# Side-chain edits in a minibinder against the growth inhibitor PemK

Target, PemK from Burkholderiales: MSATYWTPRPKPGDIVECRFPQQVGVPGPKDRPALVLQVEEAADDPAGSVVVVAYATSQNTTAVYPGEFVIDASAKTGLTKATKFDLVNHHRLPFDDAWFAPAPGKTPKHPRRGRLDLQDAVVKRKLQSAILEARSQPKAF

Starting minibinder, 85 residues: QLSYSLNGISELDFKSAVASIIKEAKKVIATGSKNPELHRRILIRMARANDRVNDDGDDEISAEERAFYKRFDRLFKEFKKLYLQ

Predicted starting complex, target first:
């Protein structure tokens, strides 16, 4: 069964509802927040997107390892708890309804929960540092 | 502009990655390693995995998977006790 791409295309810094994979090629069992790091046009549909997304967790937000950073809850991000993004744990996924779920209460339906406040120099610096750190870390999964 | 090219998609399933971490951690304990950089590297890998294990710990997983992750959790606590300064 063919999946349908979500439109409009997301932007880097968007926070989306993702069926984050536990197994290569298999959508995960839970909808989770994920951070969009990179967006490409889909090869088979110019209106569709392929995205690189980073894992997000509310666990152990006081322990921040290389490639990680923490953002507090806010309406702008759509996060209800302090959230740690792990950029070492990233996947390249088609932005479609197989891999991404609609965010609750969005009309029209779309996976975007919110976005990072990239006008905040602290947030921008945290993200930029985490990206650089992630590139130097061995990928665990 | 935050468009970065990261490394390619992982070929390793999460459960397989956890099994690999367990094996390495047990070897370090068994050999009595005195290499702090190795201990730190394993601690970081275990900590990243632990966050996800706790996030995935719900009724959707099998009893076998739950037991596997519980064993990982115990080993992580033991490893921290031995090597976290």
């Amino acid at each position: 069964m063919s999946a349908t791409y979500w439109t409009p295309r997301p932007k880097p810094g968007d926070i989306v509802e993702c069926r984050f994979p536990q197994q290569v090629g298999v959508p995960g069992p839970k909808d989770r927040p994920a951070l969009v790091l990179q967006v490409e046009e889909a090869a088979d549909d110019p209106a569709g997107s392929v995205v690189v997304v980073a894992y997000a967790t509310s666990q152990n937000t006081t322990a921040v390892y290389p490639g990680e950073f923490v953002i507090d809850a806010s309406a702008k991000t759509g996060l209800t708890k302090a959230t740690k993004f792990d950029l070492v744990n990233h996947h390249r996924l088609p932005f479609d309804d197989a891999w991404f779920a609609p965010a609750p209460g969005k009309t029209p339906k779309h996976p975007r929960r919110g976005r990072l406040d990239l006008q905040d120099a602290v947030v921008k610096r945290k993200l930029q540092s985490a990206i650089l750190e992630a590139r130097s870390q061995p990928k665990a999964f | 502009q935050l468009s970065y090219s990261l490394n390619g998609i992982s070929e390793l399933d999460f459960k397989s990655a956890v099994a690999s971490i367990i094996k390495e951690a047990k070897k370090v304990i068994a050999t009595g390693s005195k290499n702090p950089e190795l201990h730190r590297r394993i601690l970081i890998r275990m900590a990243r995995a632990n966050d996800r294990v706790n996030d995935d710990g719900d009724d959707e997983i099998s009893a076998e998977e739950r037991a596997f992750y519980k064993r990982f959790d115990r080993l992580f606590k033991e490893f921290k006790k031995l090597y976290l300064q």

The binder's third helix lay across a mixed surface of target residues, including aromatic Y55 and Y65, polar T57 and Q59, and charged R32, K84 and D86. Its second helix met target Q22 and F141, and its first reached target H90 and I131. All structures and binding effects described here were computed, and none was tested by experiment.

Each mutant was made from the running best and compared with it. Target residues are labeled as such, and all others belong to the binder.

## L to M at position 6, D to K at position 13, R to M at position 48

Computed binding went down sharply, and the mutant could not be placed reliably on the target. L6 had rested against target H90 and D13 against target Q23, while R48 had formed a salt bridge with target D86 and a hydrogen bond to the backbone of target P66. Methionine can replace neither bond, a plausible cost, although the other edits may have contributed.

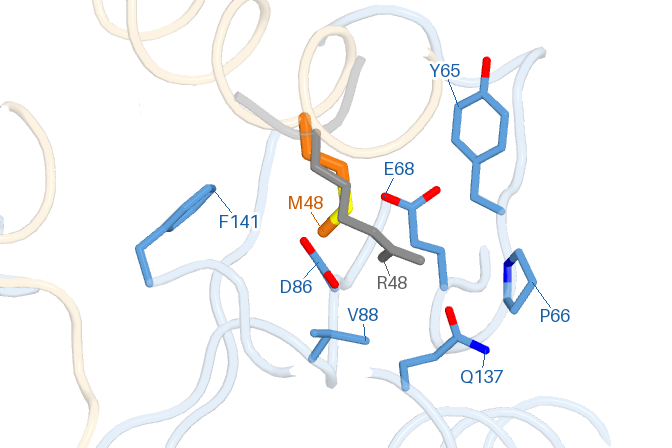
R to M at position 48, overlaid on the earlier pose, with the old side chain gray, the new one orange and target residues including P66, D86 and V88 blue. Throughout, dashed lines are the polar contacts of just the one model drawn; only those that persist from model to model count as bonds in the text.

## Y to F at position 4, L to S at position 12

Predicted affinity fell with this pair. Y4 had packed against target I131, and L12 had grazed target V24, A140 and F141. The edits removed a hydroxyl from the first helix and a hydrophobic side chain from the following loop, but with no dependable pose, the cause remained open.

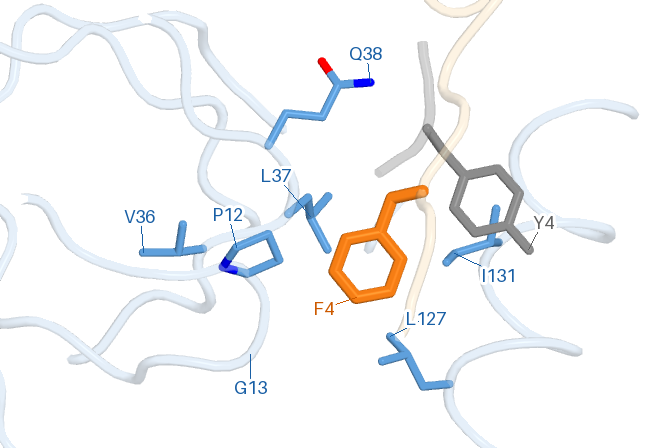
Y to F at position 4, near target L37, L127 and I131.

## A to V at position 47

This single edit caused a large fall in predicted affinity and left the binding mode uncertain. A47, in the third helix, had sat against target Y65. Valine is bulkier and less suited to helices, so it probably crowded the ring or disturbed the helix.

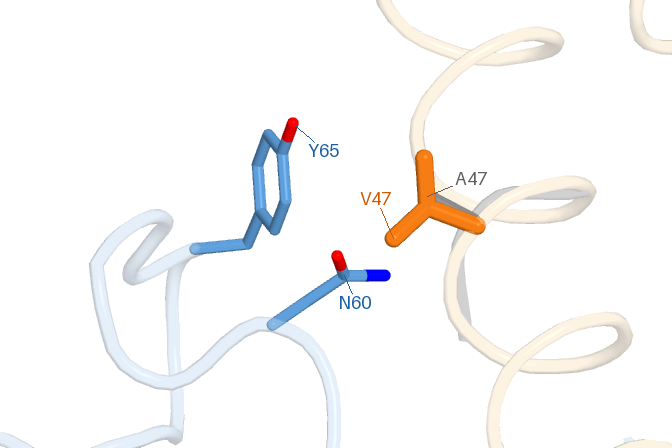
A to V at position 47, beside target N60 and Y65.

## Y to T at position 4, D to Q at position 51

Computed binding went down, and no convincing pose emerged. Threonine offered less surface than the ring that had met target I131. Glutamine removed a negative charge near target E68, but also the means of forming a salt bridge with target K84. Either edit could have been responsible.

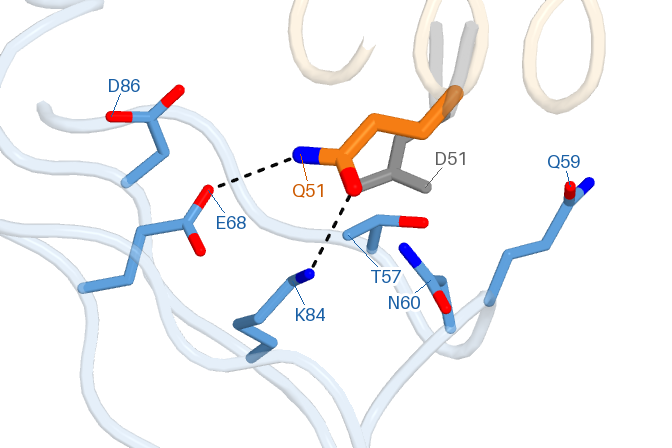
D to Q at position 51, among target Q59, E68 and K84.

## N to D at position 54

Predicted affinity rose, and this mutant became the running best. D54 kept the contact with target Q59 and added a hydrogen bond to target N60. Aspartate is close to asparagine in size but is a stronger hydrogen-bond acceptor, which likely suited this amide-rich loop. Elsewhere, R48 gained packing against target D86, and D51 lost its contact with target Q59.

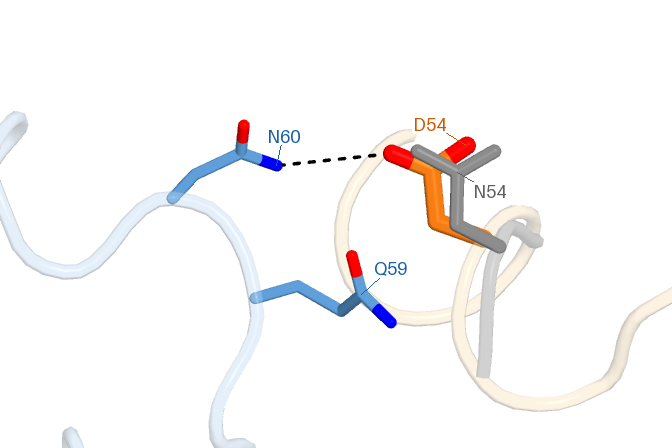
N to D at position 54, beside target Q59 and N60.

## R to I at position 52

With this edit alone, computed binding went far down. R52 had hydrogen-bonded to the backbone of target P21 and lain against target Q22 and Y55. The mutant had no reliable pose, but a short, nonpolar isoleucine presumably lacked both the reach and the donor groups for this site.

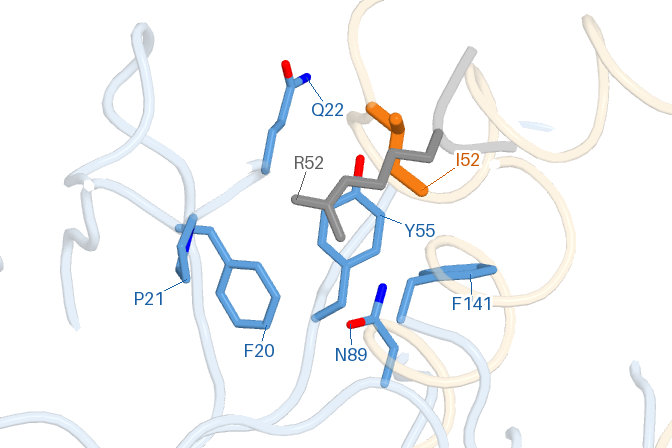
R to I at position 52, overlaid on the earlier pose near target P21, Q22 and Y55.

## S to E at position 10, F to M at position 14, A to Y at position 49

Together these edits lowered predicted affinity. Position 10 remained marginal to the interface, and M14 kept the backbone hydrogen bond with target Q22. However, positions 14 and 49 both lost their packing against target F141. That loss of nonpolar contact may have outweighed the new backbone hydrogen bonds made by L6, N7 and I9.

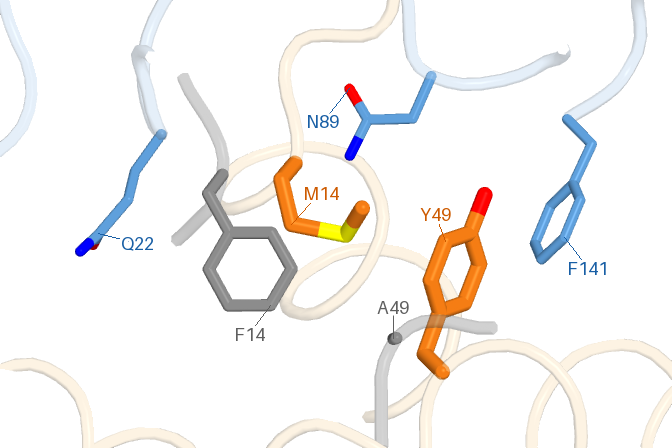
F to M at position 14 and A to Y at position 49, with target Q22, N89 and F141.

## I to Y at position 44, D to L at position 56, D to K at position 73

Computed binding went up, and all three edits were carried forward. Y44 met target Y65 and P66 as isoleucine had, perhaps fitting their rings better with its flat face. L56 gave up a hydrogen bond to target Q22, and position 73 had no lasting target contact before or after. E60 also gained a salt bridge with target K30. The improvement could not be assigned to any one edit.

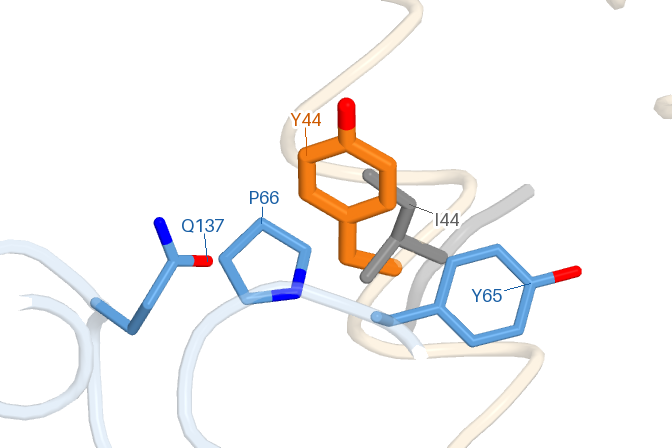
I to Y at position 44, with target Y65, P66 and Q137.

## L to M at position 12, A to I at position 17, A to E at position 47

Predicted affinity fell steeply, and the binder shifted on the target. M12 gained contacts with target V88, N89, H91 and F141, and I17 still touched target F141. E47, however, only brushed target Y65, while A49 lost its contact with target F141. The earlier valine result suggested that enlarging position 47 was part of the problem.

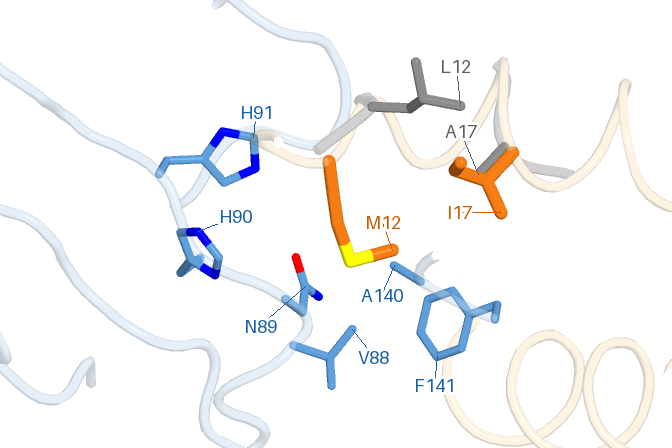
L to M at position 12 and A to I at position 17, with the old binder overlaid on the new pose near target V88, N89, H91 and F141.

## S to E at position 10, R to S at position 52

This mutant was far below the running best in computed binding. In a shifted pose, E10 formed a salt bridge with target K139. S52 still touched target Y55, but lost arginine's packing against target F141 and its hydrogen bonds to target P21 and N89. The new ion pair apparently could not make up for these losses.

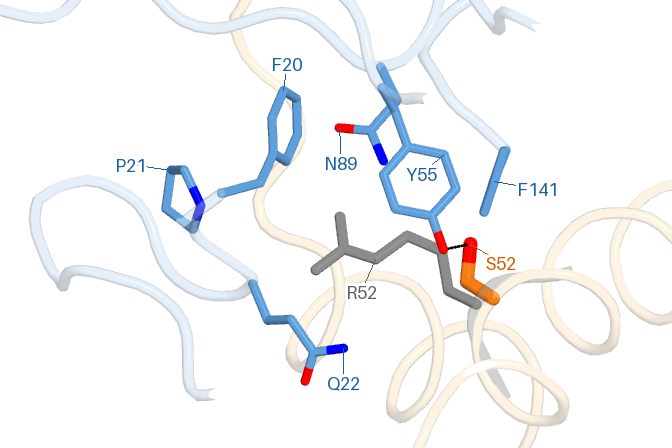
R to S at position 52, among target P21, Y55, N89 and F141.

## Y to F at position 4, R to K at position 52, D to N at position 54

A large fall in predicted affinity followed. F4 kept the contact with target I131 and added one with target L37. K52 preserved the positive charge and the packing against target Y55 and F141, but not the hydrogen bonds, suggesting that arginine's branched tip mattered beyond its charge. N54 also undid an earlier gain and lost the bond to target N60, so lysine could not take all the blame.

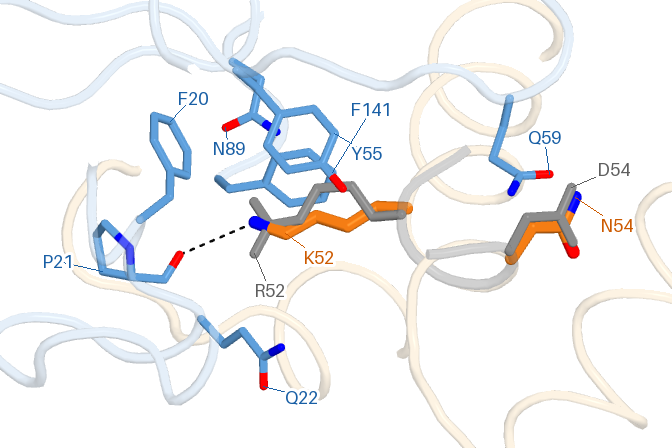
R to K at position 52 and D to N at position 54, with target P21, Y55, Q59 and N89.

## S to E at position 10, R to E at position 45

Computed binding dropped by a wide margin. This time E10 made no persistent target contact. R45 had lain against target P138, whereas E45 only skimmed target F141, and R48 lost its hydrogen bonds to target P66 and Q137. A negative charge one helical turn from R48 may have diverted that arginine, though neither edit was tested alone.

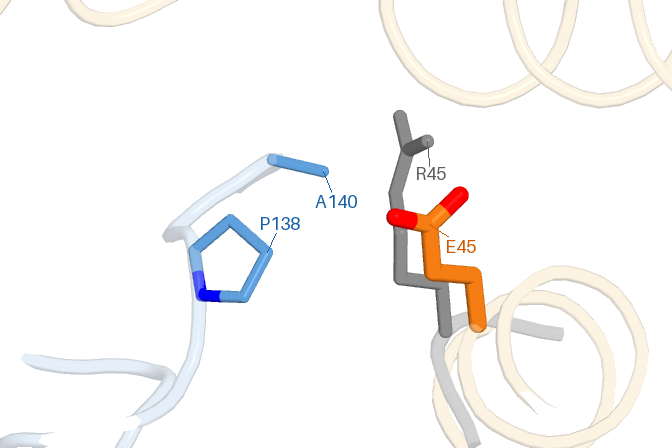
R to E at position 45, near target P138 and A140.

## R to G at position 48, R to K at position 52

Replacing both arginines sent predicted affinity far down and left no trustworthy pose. R48 had bonded to target P66 and Q137, and R52 to target P21 and N89. Glycine removes the side chain and tends to loosen helices, while lysine offers a smaller hydrogen-bonding head, so both sets of bonds probably suffered.

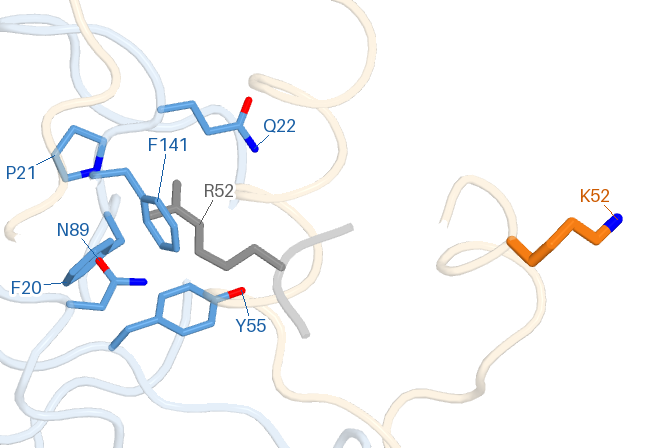
R to K at position 52, overlaid on the earlier pose near target P21, Y55 and N89.

## I to G at position 9, R to S at position 41

Predicted affinity rose, and both edits entered the running best. G9, like isoleucine before it, only grazed target K139, and S41 touched target P138 more lightly than arginine had. These contacts did not explain the gain.

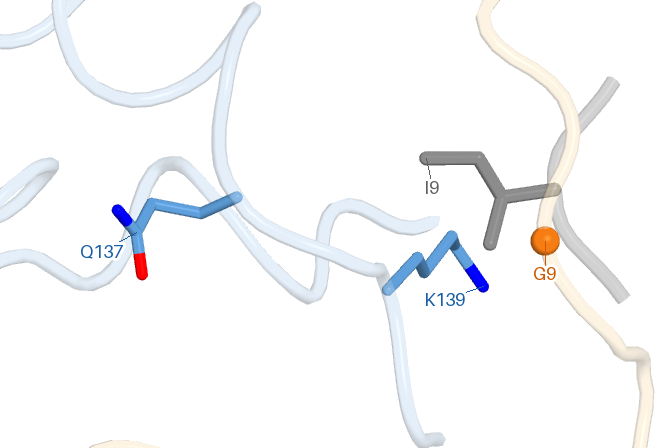
I to G at position 9, near target Q137 and K139.

## Q to H at position 1

Computed binding was essentially unchanged, and the edit was not kept. Q1 had rested against target Q38, while H1 found no steady partner. This contact at the end of the chain therefore seemed to contribute little.

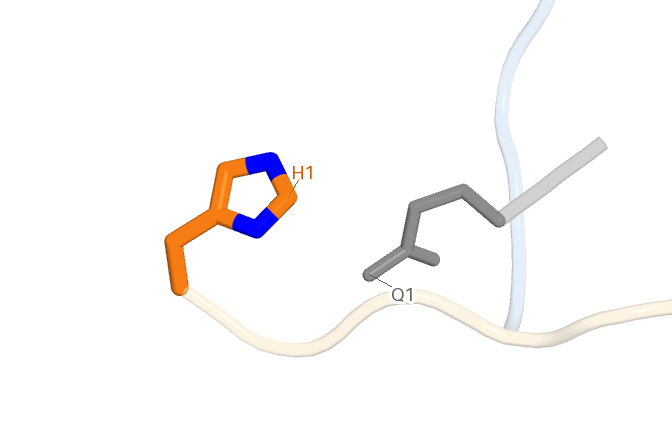
Q to H at position 1, with the old binder overlaid on the new pose and no target residue close enough to draw.

## D to N at position 13, D to E at position 51

These two conservative edits brought a steep fall in predicted affinity. N13 stayed against target Q23 but lost a hydrogen bond to the backbone of target V24. E51 kept the salt bridge with target K84, yet lost contacts with target T57 and N60 and now lay near target D86 as well as target E68. The longer acid may have met more repulsion, although the edit at position 13 could also have mattered.

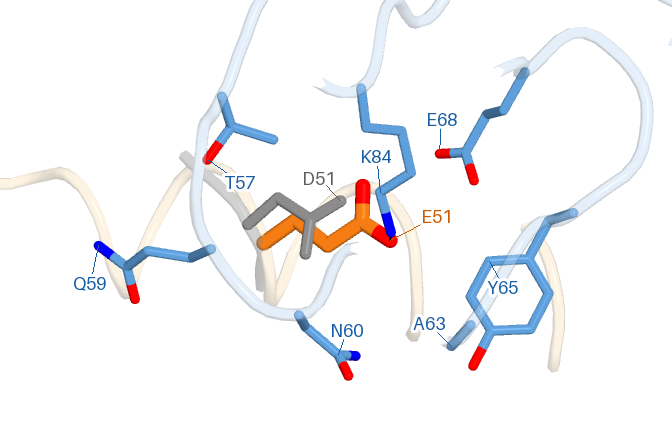
D to E at position 51, among target T57, N60, E68 and K84.

## The final design and what PemK favored

The best design overall was: QLSYSLNGGSELDFKSAVASIIKEAKKVIATGSKNPELHRSILYRMARANDRVDDLGDDEISAEERAFYKRFKRLFKEFKKLYLQ

It carried G9, S41, Y44, D54, L56 and K73, and its predicted affinity was far above that of the start. Of these edits, only N to D at position 54 was tested in isolation.

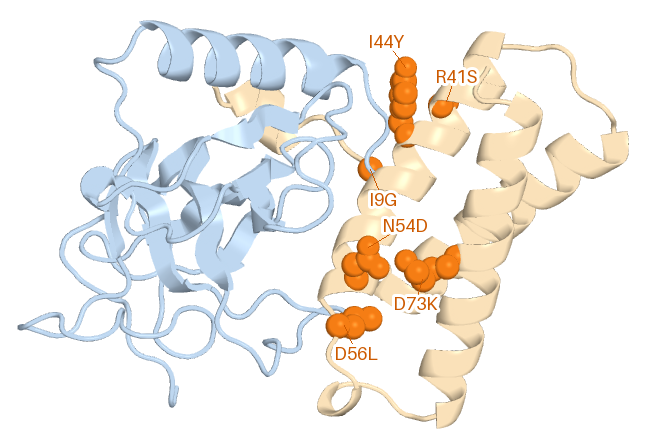
The final complex, with the target pale blue, the binder pale orange and side chains that differ from the start as orange spheres.

The predictions favored an interface centered on the binder's third helix, with arginine at positions 48 and 52. In the final model, R48 hydrogen-bonded to target P66 and Q137. R52 lay against target Y55 and F141, now with a salt bridge to target D86 and hydrogen bonds to target N89 and H91. Every mutant lacking either arginine had far lower computed binding, although only position 52 was edited alone.

Short acids were favored further along that helix: D51 paired with target K84, and D54 bonded to target N60. D55, which was never varied, formed a salt bridge with target R32 and hydrogen bonds to target Y55, T57 and Q59. For nonpolar packing, the best model set a small A47 and an aromatic Y44 against target Y65, and gathered F14, A17 and A49 around target F141.

The predictions argued most directly against replacing R52 or adding bulk at position 47. With less certainty, because the edits came in combinations, they also disfavored removing R48, placing an acid at position 45, lengthening or neutralizing D51, and disrupting the packing around target F141.